# Mutating a minibinder against a cyclic di-GMP-binding protein

The target was the cyclic diguanosine monophosphate-binding protein of a Gammaproteobacteria bacterium.

Target sequence: MPDPANDRRRFHRIATDKPVTVSSNGEQHTGVVLDVSLRGMLFTANDGWLPAPGTAIEARIAIDGDVHGINMSGTVAHVEQDNIGLLCTSIDVDSATTLKRMVELNLGDHALLERDLIELVHD

Starting minibinder, 90 residues: SLIINYDPEMLRFLKTAIERSQEITRRVIEEGLNSKEVAKLFAEVEKARDAFVAEQSKKRSPEFIQQVNFLFGMIVEVYGGKIASIIAAR

Folding the sequences together gives this model.
């Protein structure tokens, strides 16, 4: 049984398993999104790509009915084992609207979108 | 399509809007504010947005103003919904 006093859920984001394509330095990598928010995403690359922190990334998350994908640009914030954390620096309004709609369809929980907005504005 | 670039001044302002919304939420829970009182307090948050936009429009593009208003609208919608649910549950 895990130690309850130290069991911290760090997820302030929507857990998902959507496919993602990332581009960096003219190279493309496909992967799987673990979670996503307005401030970024956590993902794994299918080919085992492990970028250095600070690497510029352009990403597209494919949503069923792909006209509604999520595009975001940013930099690698951290790499922990296989998990790559993207810090989003820009997102288009259609993508932000799609993300908002994903949150709302996930049981309309104001707490999830509230936490997304809180994370967005944290340093 | 409009691109939102997470500008430090934009995020700093949005943080204050969130903090004020959180304080309004606390007062609803702890002080029992009614919907009229909540609307008055959010009118002050919107007034702060208007002041920020007026100041920023002197040096920023119309697109920047649209980005601010889009994210600010999302904040107000989220906290407005949360507070409405709390009041309805009383």
């Amino acid at each position: 049984m895990p130690d309850p006093a130290n069991d911290r859920r760090r997820f302030h984001r929507i857990a998902t398993d959507k496919p993602v394509t990332v581009s960096s330095n003219g190279e493309q990598h496909t992967g799987v999104v673990l979670d996503v928010s307005l401030r970024g995403m956590l993902f794994t690359a299918n080919d085992g790509w492990l970028p250095a922190p600070g690497t510029a990334i352009e990403a597209r998350i494919a949503i069923d009915g792909d006209v509604h994908g999520i595009n975001m640009s940013g930099t690698v914030a951290h790499v922990e084992q296989d998990n790559i954390g993207l810090l989003c620096t820009s997102i288009d309004v259609d993508s932000a609207t799609t993300l908002k709609r994903m949150v709302e369809l996930n049981l309309g929980d104001h707490a999830l979108l509230e936490r997304d907005l809180i994370e967005l504005v944290h340093d | 399509s409009l691109i939102i670039n997470y500008d430090p001044e934009m995020l700093r302002f949005l943080k204050t809007a969130i903090e004020r919304s959180q304080e309004i939420t606390r007062r609803v829970i702890e002080e029992g504010l009614n919907s009229k009182e909540v609307a008055k307090l959010f009118a002050e948050v919107e007034k702060a947005r208007d002041a920020f936009v007026a100041e920023q429009s002197k040096k920023r593009s119309p697109e920047f103003i649209q980005q601010v208003n889009f994210l600010f609208g999302m904040i107000v919608e989220v906290y407005g919904g949360k507070i409405a649910s709390i009041i309805a549950a009383r």

All structures and outcomes described here were computed, and none was measured in an experiment.

## Step 1: L2→V + I3→P + L11→H

With L2→V + I3→P + L11→H, predicted binding came out far weaker than for the starting design, the first incumbent. Binder L2 had made a backbone hydrogen bond with target V93, while I3, on the binder's strand, lay against target D92 and L11, in helix 1, against target L120. The variant could not be placed reliably. Proline may have distorted the strand, or histidine may have been too polar for the leucine contact, but neither effect was isolated.

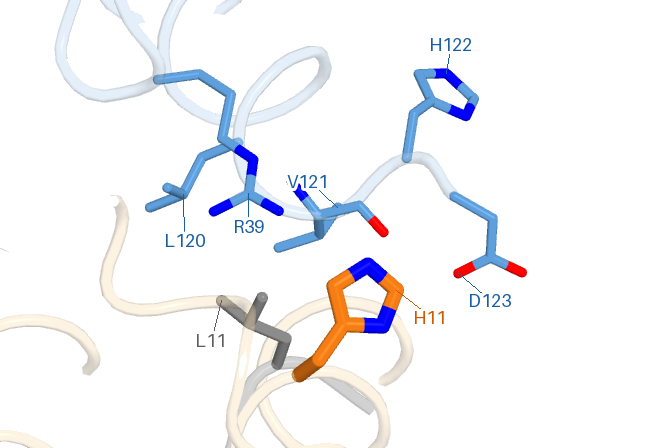
L11→H near target R39, L120 and V121, with the variant laid onto the earlier pose, the old side chain gray, the new one orange and target residues blue. The close-ups each come from a single predicted structure, whose polar contacts are dashed; the text counts only contacts that most of the models share.

## Step 2: G81→D

There was reason to expect that G81→D made binding weaker. The glycine, in binder helix 3, had only grazed target H110, and with aspartate no dependable binding mode emerged. So marginal a contact did not explain the loss.

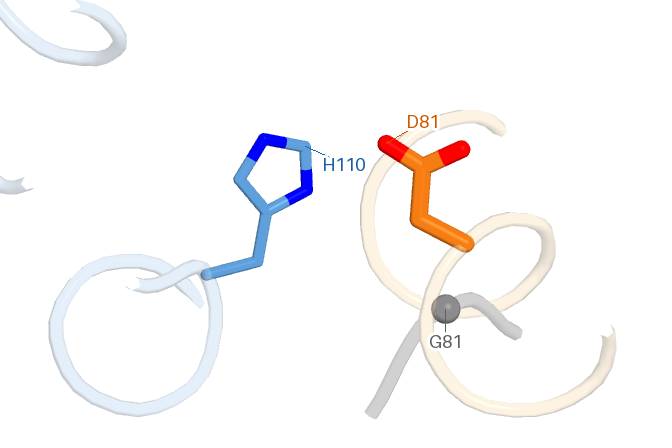
G81→D beside target H110.

## Step 3: Y6→K

The Y6→K variant was assessed next, and its modelled binding was far weaker than the incumbent's. From the loop after the binder's strand, Y6 had hydrogen-bonded to the backbone of target L38, paired its own backbone with target T89, and nestled among target C88, T89, I91 and L120. The lysine variant had no convincing placement, probably because a flexible, charged chain could not stand in for an aromatic ring in these largely nonpolar surroundings.

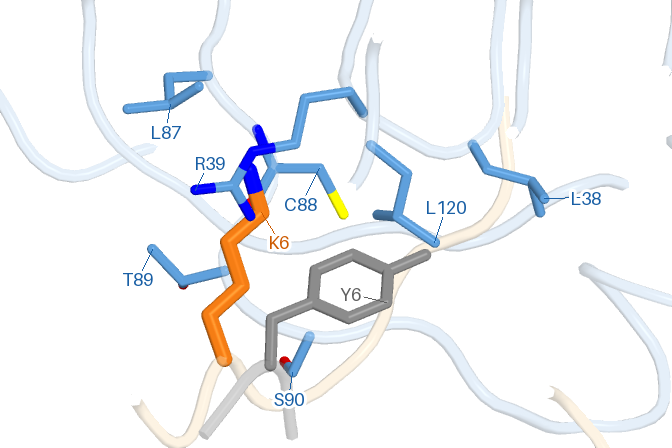
Y6→K laid onto the earlier pose, with target L38, C88, T89 and L120 among the residues drawn.

## Step 4: L11→D + I18→L + I75→V

With L11→D + I18→L + I75→V, computed binding fell far below the incumbent's, and the complex became uncertain. The original residues had all met hydrophobic parts of the target: binder L11 touched L120, binder I18 touched L117, I118 and V121, and binder I75 touched L117. A carboxylate beside target L120 seemed the likeliest problem, although the more conservative mutations could have contributed.

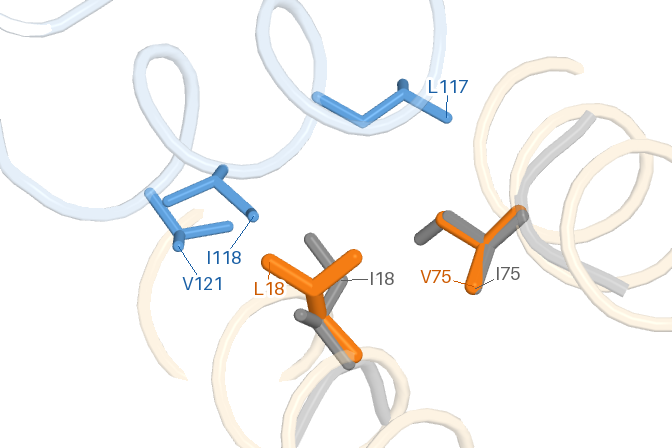
I18→L and I75→V with target L117, I118 and V121.

## Step 5: N5→H

N5→H was expected to make binding far stronger, and this variant became the incumbent. On the binder's strand, asparagine had only brushed target T89 and S90, whereas histidine rested against S90. Its flanking residues, binder I4 and Y6, made backbone hydrogen bonds with the target's strand, so the broader ring plausibly reinforced that pairing. Still, the change in contact was modest for so large a gain.

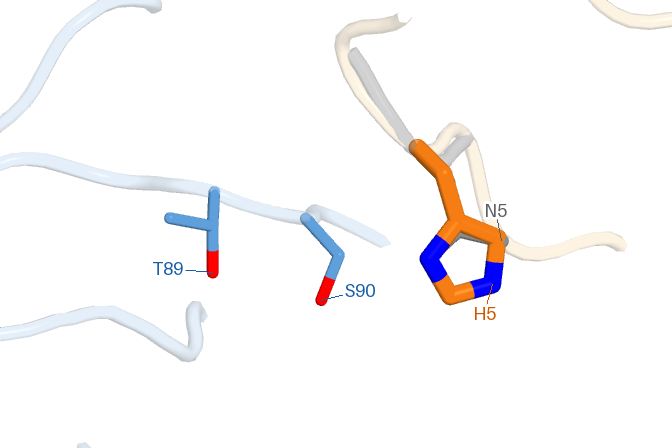
N5→H alongside target T89 and S90.

## Step 6: L2→R + N69→D + G81→D

For L2→R + N69→D + G81→D, built on the H5 design, predicted binding was far weaker than the incumbent's. Binder R2 kept the backbone bond and packing with target V93, and binder position 69 had no persistent contact before or after. Binder D81 hydrogen-bonded to and leaned on target H110, which also gained contact with binder E77 and V78. These added contacts left the decline unexplained.

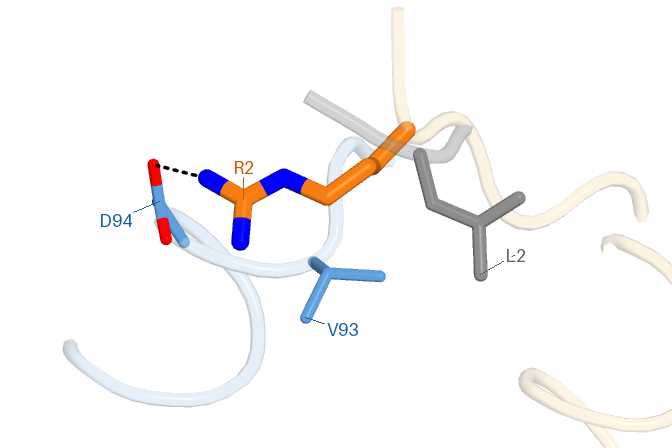
L2→R with target V93 and D94.

## Step 7: R20→K + Q67→N + M74→F

With R20→K + Q67→N + M74→F, modelled binding came out far weaker, with no trustworthy arrangement of the chains. Binder R20 and Q67 had made no lasting contact, but M74, in helix 3, had fitted among target K100, L113 and L117. That made phenylalanine the natural suspect, since a rigid ring cannot adapt to a cleft as methionine does.

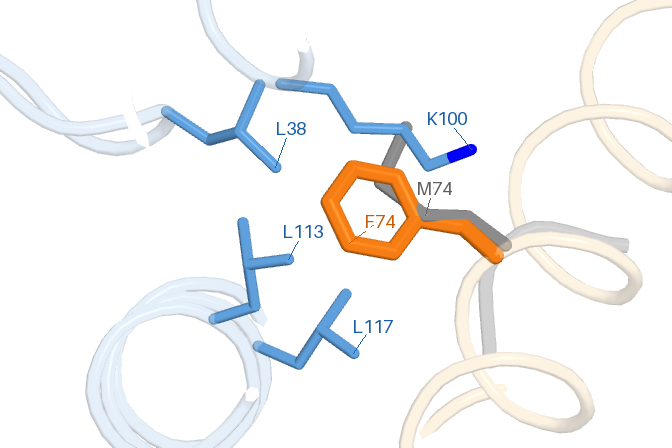
M74→F among target L38, K100, L113 and L117.

## Step 8: L2→R + T16→S + A84→K

There was reason to expect that L2→R + T16→S + A84→K weakened binding greatly. Of these binder residues, only L2 had consistently touched the target, at V93, and arginine had preserved that contact in step 6. This time the binder could not be positioned with confidence. An indirect effect on its helices was possible, but the contacts offered no explanation.

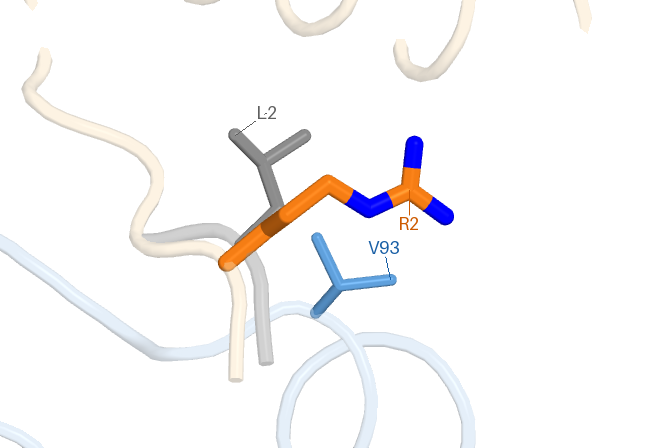
L2→R next to target V93.

## Step 9: Y6→Q + L11→Q + F70→D

The variant assessed here was Y6→Q + L11→Q + F70→D, and its computed binding was far weaker than the incumbent's. Binder Y6 and L11 had both contacted target L120, while binder F70, in helix 3, had covered target V93 and A96. No credible complex remained. Polar replacements presumably stripped away much of the hydrophobic surface that met the target, though their separate costs were unknown.

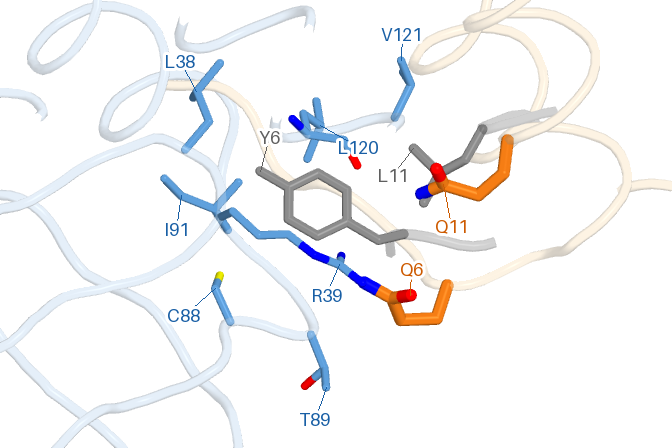
Y6→Q and L11→Q laid onto the earlier pose, near target L38, C88, T89, I91 and L120.

## Step 10: I75→A

With I75→A, predicted binding came out about equal to that of the incumbent, which was retained. Isoleucine in binder helix 3 had pressed against target L117, which alanine scarcely reached. Elsewhere, binder L14 gained contact with target V121 and binder I18 lost its contact with target I118. That adjustment may have compensated, or I75 may simply have contributed little.

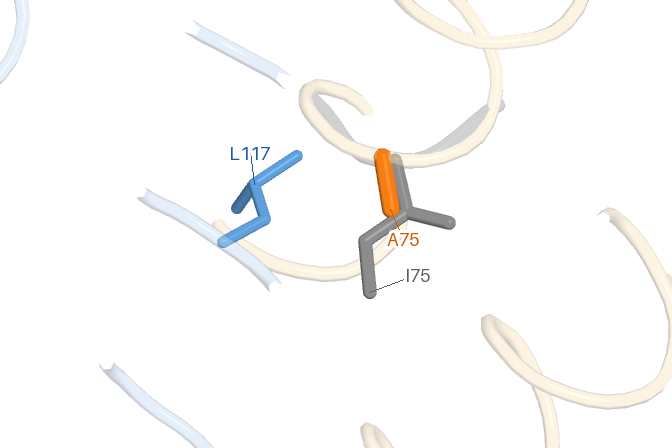
I75→A opposite target L117.

## Step 11: L2→V + I18→F + F70→I

L2→V + I18→F + F70→I was expected to make binding far weaker, and gave no reliable docking. Binder L2 and F70 had shared target V93, while I18, in helix 1, had lain across target L117, I118 and V121. Every replacement remained hydrophobic, which pointed to shape: a bulky ring at 18, or branching near the backbone at 2 and 70, may have spoiled the fit.

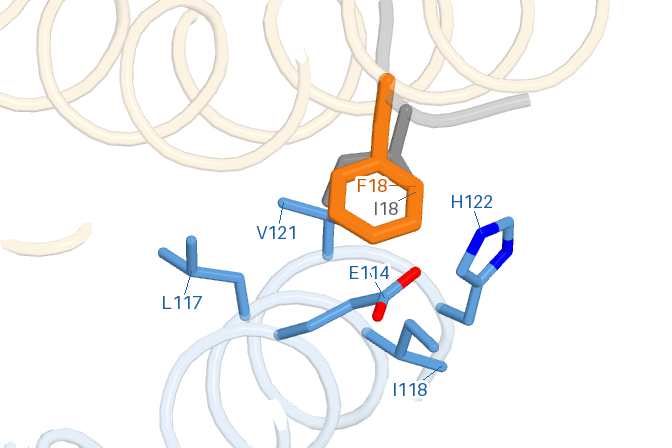
I18→F with target E114, L117, I118, V121 and H122.

## Step 12: L2→R + M74→L + A84→K

For the L2→R + M74→L + A84→K variant, modelled binding was far weaker than the incumbent's and the binding mode was unresolved. Branched leucine might have fitted poorly where binder M74 had met target K100, L113 and L117. However, the other two mutations had also figured in the loss at step 8, so leucine could not be singled out.

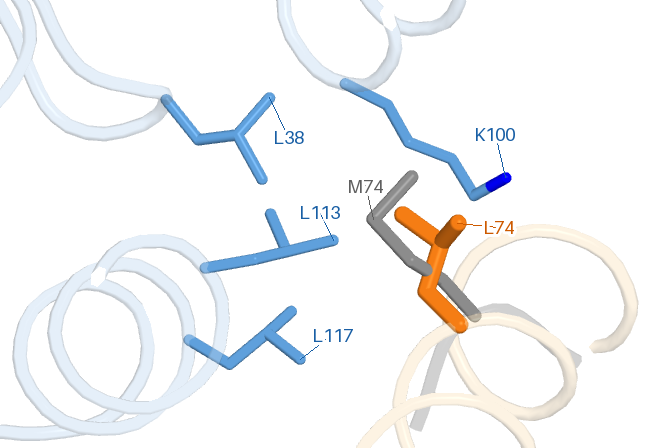
M74→L among target L38, K100, L113 and L117.

## Step 13: I4→V + K15→Q + K82→R

With I4→V + K15→Q + K82→R, computed binding came out far weaker, without a well-defined complex. Binder I4 had paired its backbone with target I91 and packed against I91 and V93. Binder K15 had touched target V121 and formed a salt bridge to D123, as binder K82 had to target E114. Valine shortened a hydrophobic side chain, glutamine removed a charge and arginine reshaped another, and any of these could have mattered.

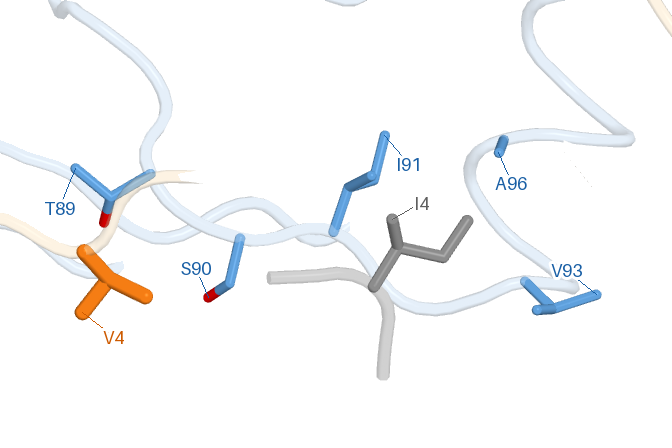
I4→V laid onto the earlier pose, near target I91, V93 and A96.

## Step 14: L11→V

There was reason to expect that L11→V alone made binding far weaker. Binder L11 had reached target L120, and with valine no secure placement was found. Valine is just as nonpolar in character, but it is shorter and less comfortable in a helix, so reach or helix stability probably counted. This also made position 11 a plausible contributor to the losses in steps 1, 4 and 9.

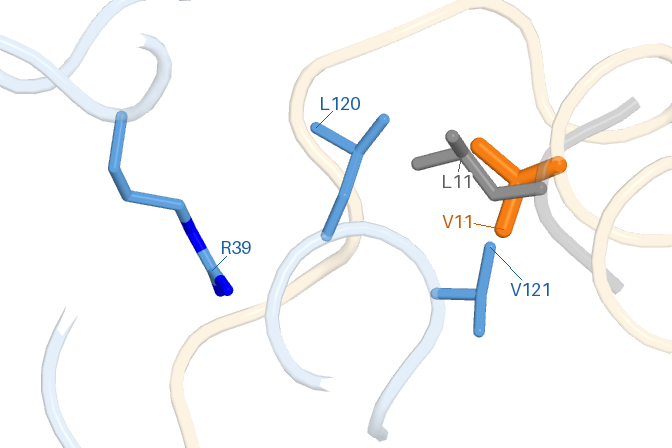
L11→V with target R39, L120 and V121.

## Step 15: L71→Y + M74→D + E77→Y

Next came L71→Y + M74→D + E77→Y, whose predicted binding was far weaker than the incumbent's. Along binder helix 3, L71 had contacted target L120, M74 had lain against target leucines, and E77 had formed a salt bridge with target K100 while close to the like-charged E104. The new geometry was too uncertain to read. Any relief of that repulsion was presumably outweighed by the lost bridge, added bulk or a charge in methionine's place.

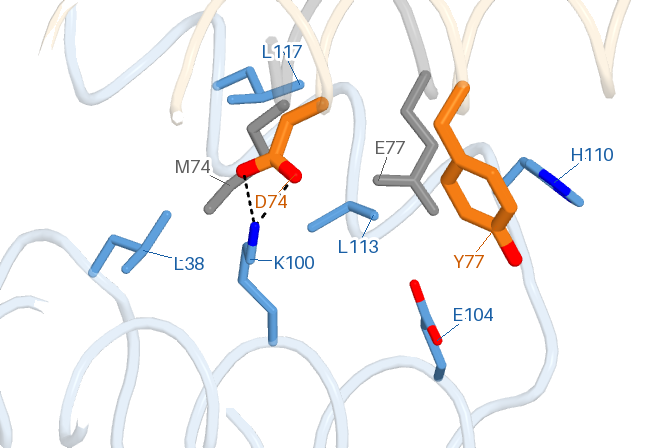
M74→D and E77→Y near target K100, E104, L113 and L117.

## Step 16: K15→W + I75→W + S85→N

With K15→W + I75→W + S85→N, modelled binding came out weaker, and the binder shifted. Its residue 15 exchanged target V121 and D123 for R10 and F11, its residue 75 exchanged target L117 for L38 and V103, and its residue 85 still made no regular contact. Binder Y6 and L11 left target L120 and met R39, binder L14 found target F11, and binder I18 lost target L117. The tryptophans may have been too large for the original arrangement.

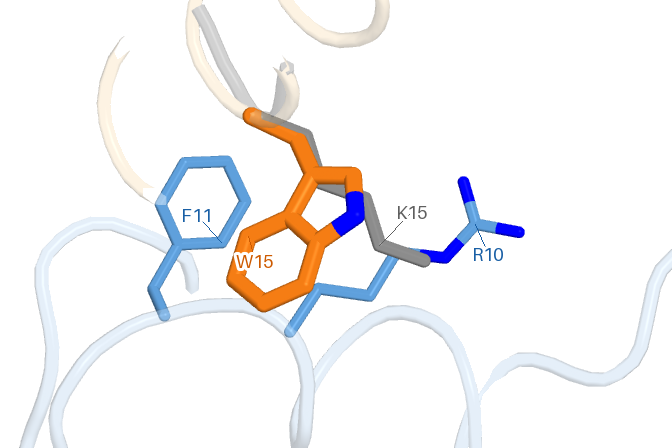
K15→W with target R10 and F11, the old binder laid onto the new pose.

## Step 17: L2→R + Q67→N + G81→D

L2→R + Q67→N + G81→D was expected to make binding stronger, and all three mutations were carried forward. Binder R2 retained the backbone bond and packing with target V93, which binder N67 now lightly touched. Binder D81 settled against target H110, while binder M74 lost contact with target L113.

No single mutation could take the credit. G81→D alone had fared worse in the starting design, and step 6, differing only in having N69→D in place of Q67→N, had fared far worse. The surrounding sequence apparently mattered in a way the contacts did not reveal.

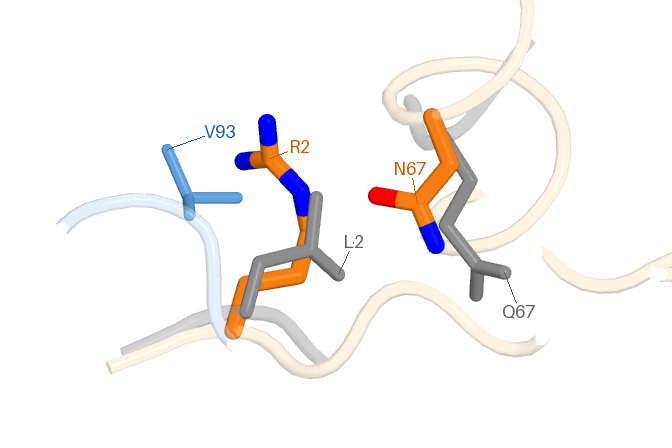
L2→R and Q67→N around target V93.

## Step 18: D81→H

For the D81→H variant, computed binding was on par with that of the new incumbent, so aspartate stayed. Both side chains lay against target H110, suggesting that this contact did not require a negative charge.

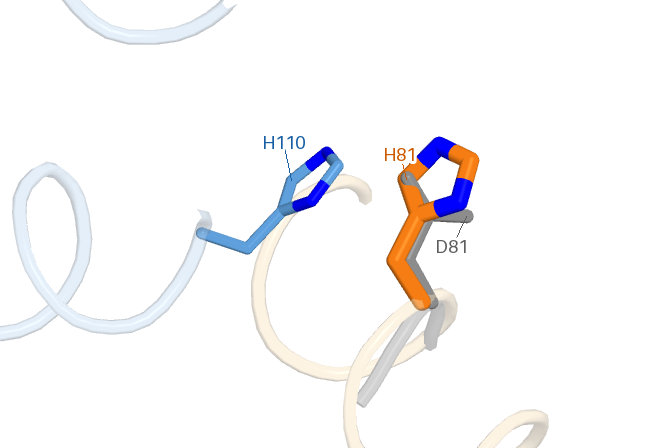
D81→H beside target H110.

## The resulting design: L2→R + N5→H + Q67→N + G81→D

The best design overall came from step 17. Its interface was modelled with confidence, and its predicted binding was far stronger than that of the starting design.

Final sequence: SRIIHYDPEMLRFLKTAIERSQEITRRVIEEGLNSKEVAKLFAEVEKARDAFVAEQSKKRSPEFIQNVNFLFGMIVEVYGDKIASIIAAR

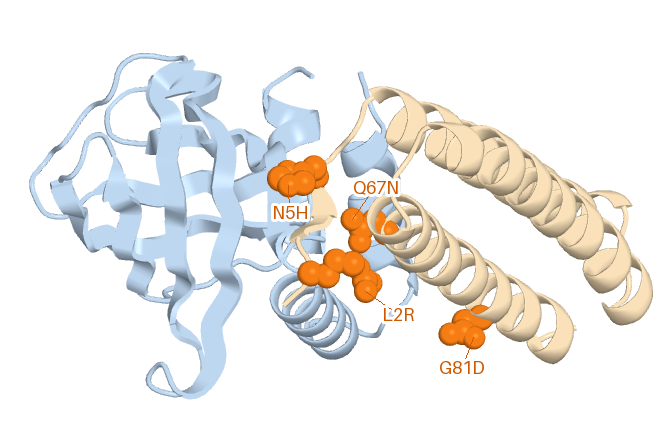
The whole final complex, with the target pale blue, the binder pale orange and side chains that differ from the start as orange spheres.

## What this target wants from a binder

The predictions favored a short binder strand paired with the target's, through backbone hydrogen bonds from positions 2, 4 and 6 to target V93, I91 and T89. Histidine at 5, against target S90, was the only gain traced to a single mutation, and tyrosine at 6 could not be exchanged for lysine.

They also favored closely fitting hydrophobic side chains: binder I4 and F70 around target V93, and binder L11, I18, L71, M74 and V78 across the helical surface from target L113 to V121. The case for leucine at 11 was the most direct, since the others were changed only in combination or, for V78, never. The preferred designs kept an acid at 77 for target K100, with tyrosine at 79 and lysine at 82 for target E114. Binder position 75 tolerated alanine, and 81 accepted aspartate or histidine.

The predictions argued against shortening binder L11 and, less directly, against proline in the strand, polar residues on the hydrophobic face and larger aromatics in place of its aliphatic side chains. Extra contacts alone did not ensure stronger predicted binding, so mutations were best judged in the full sequence that carried them.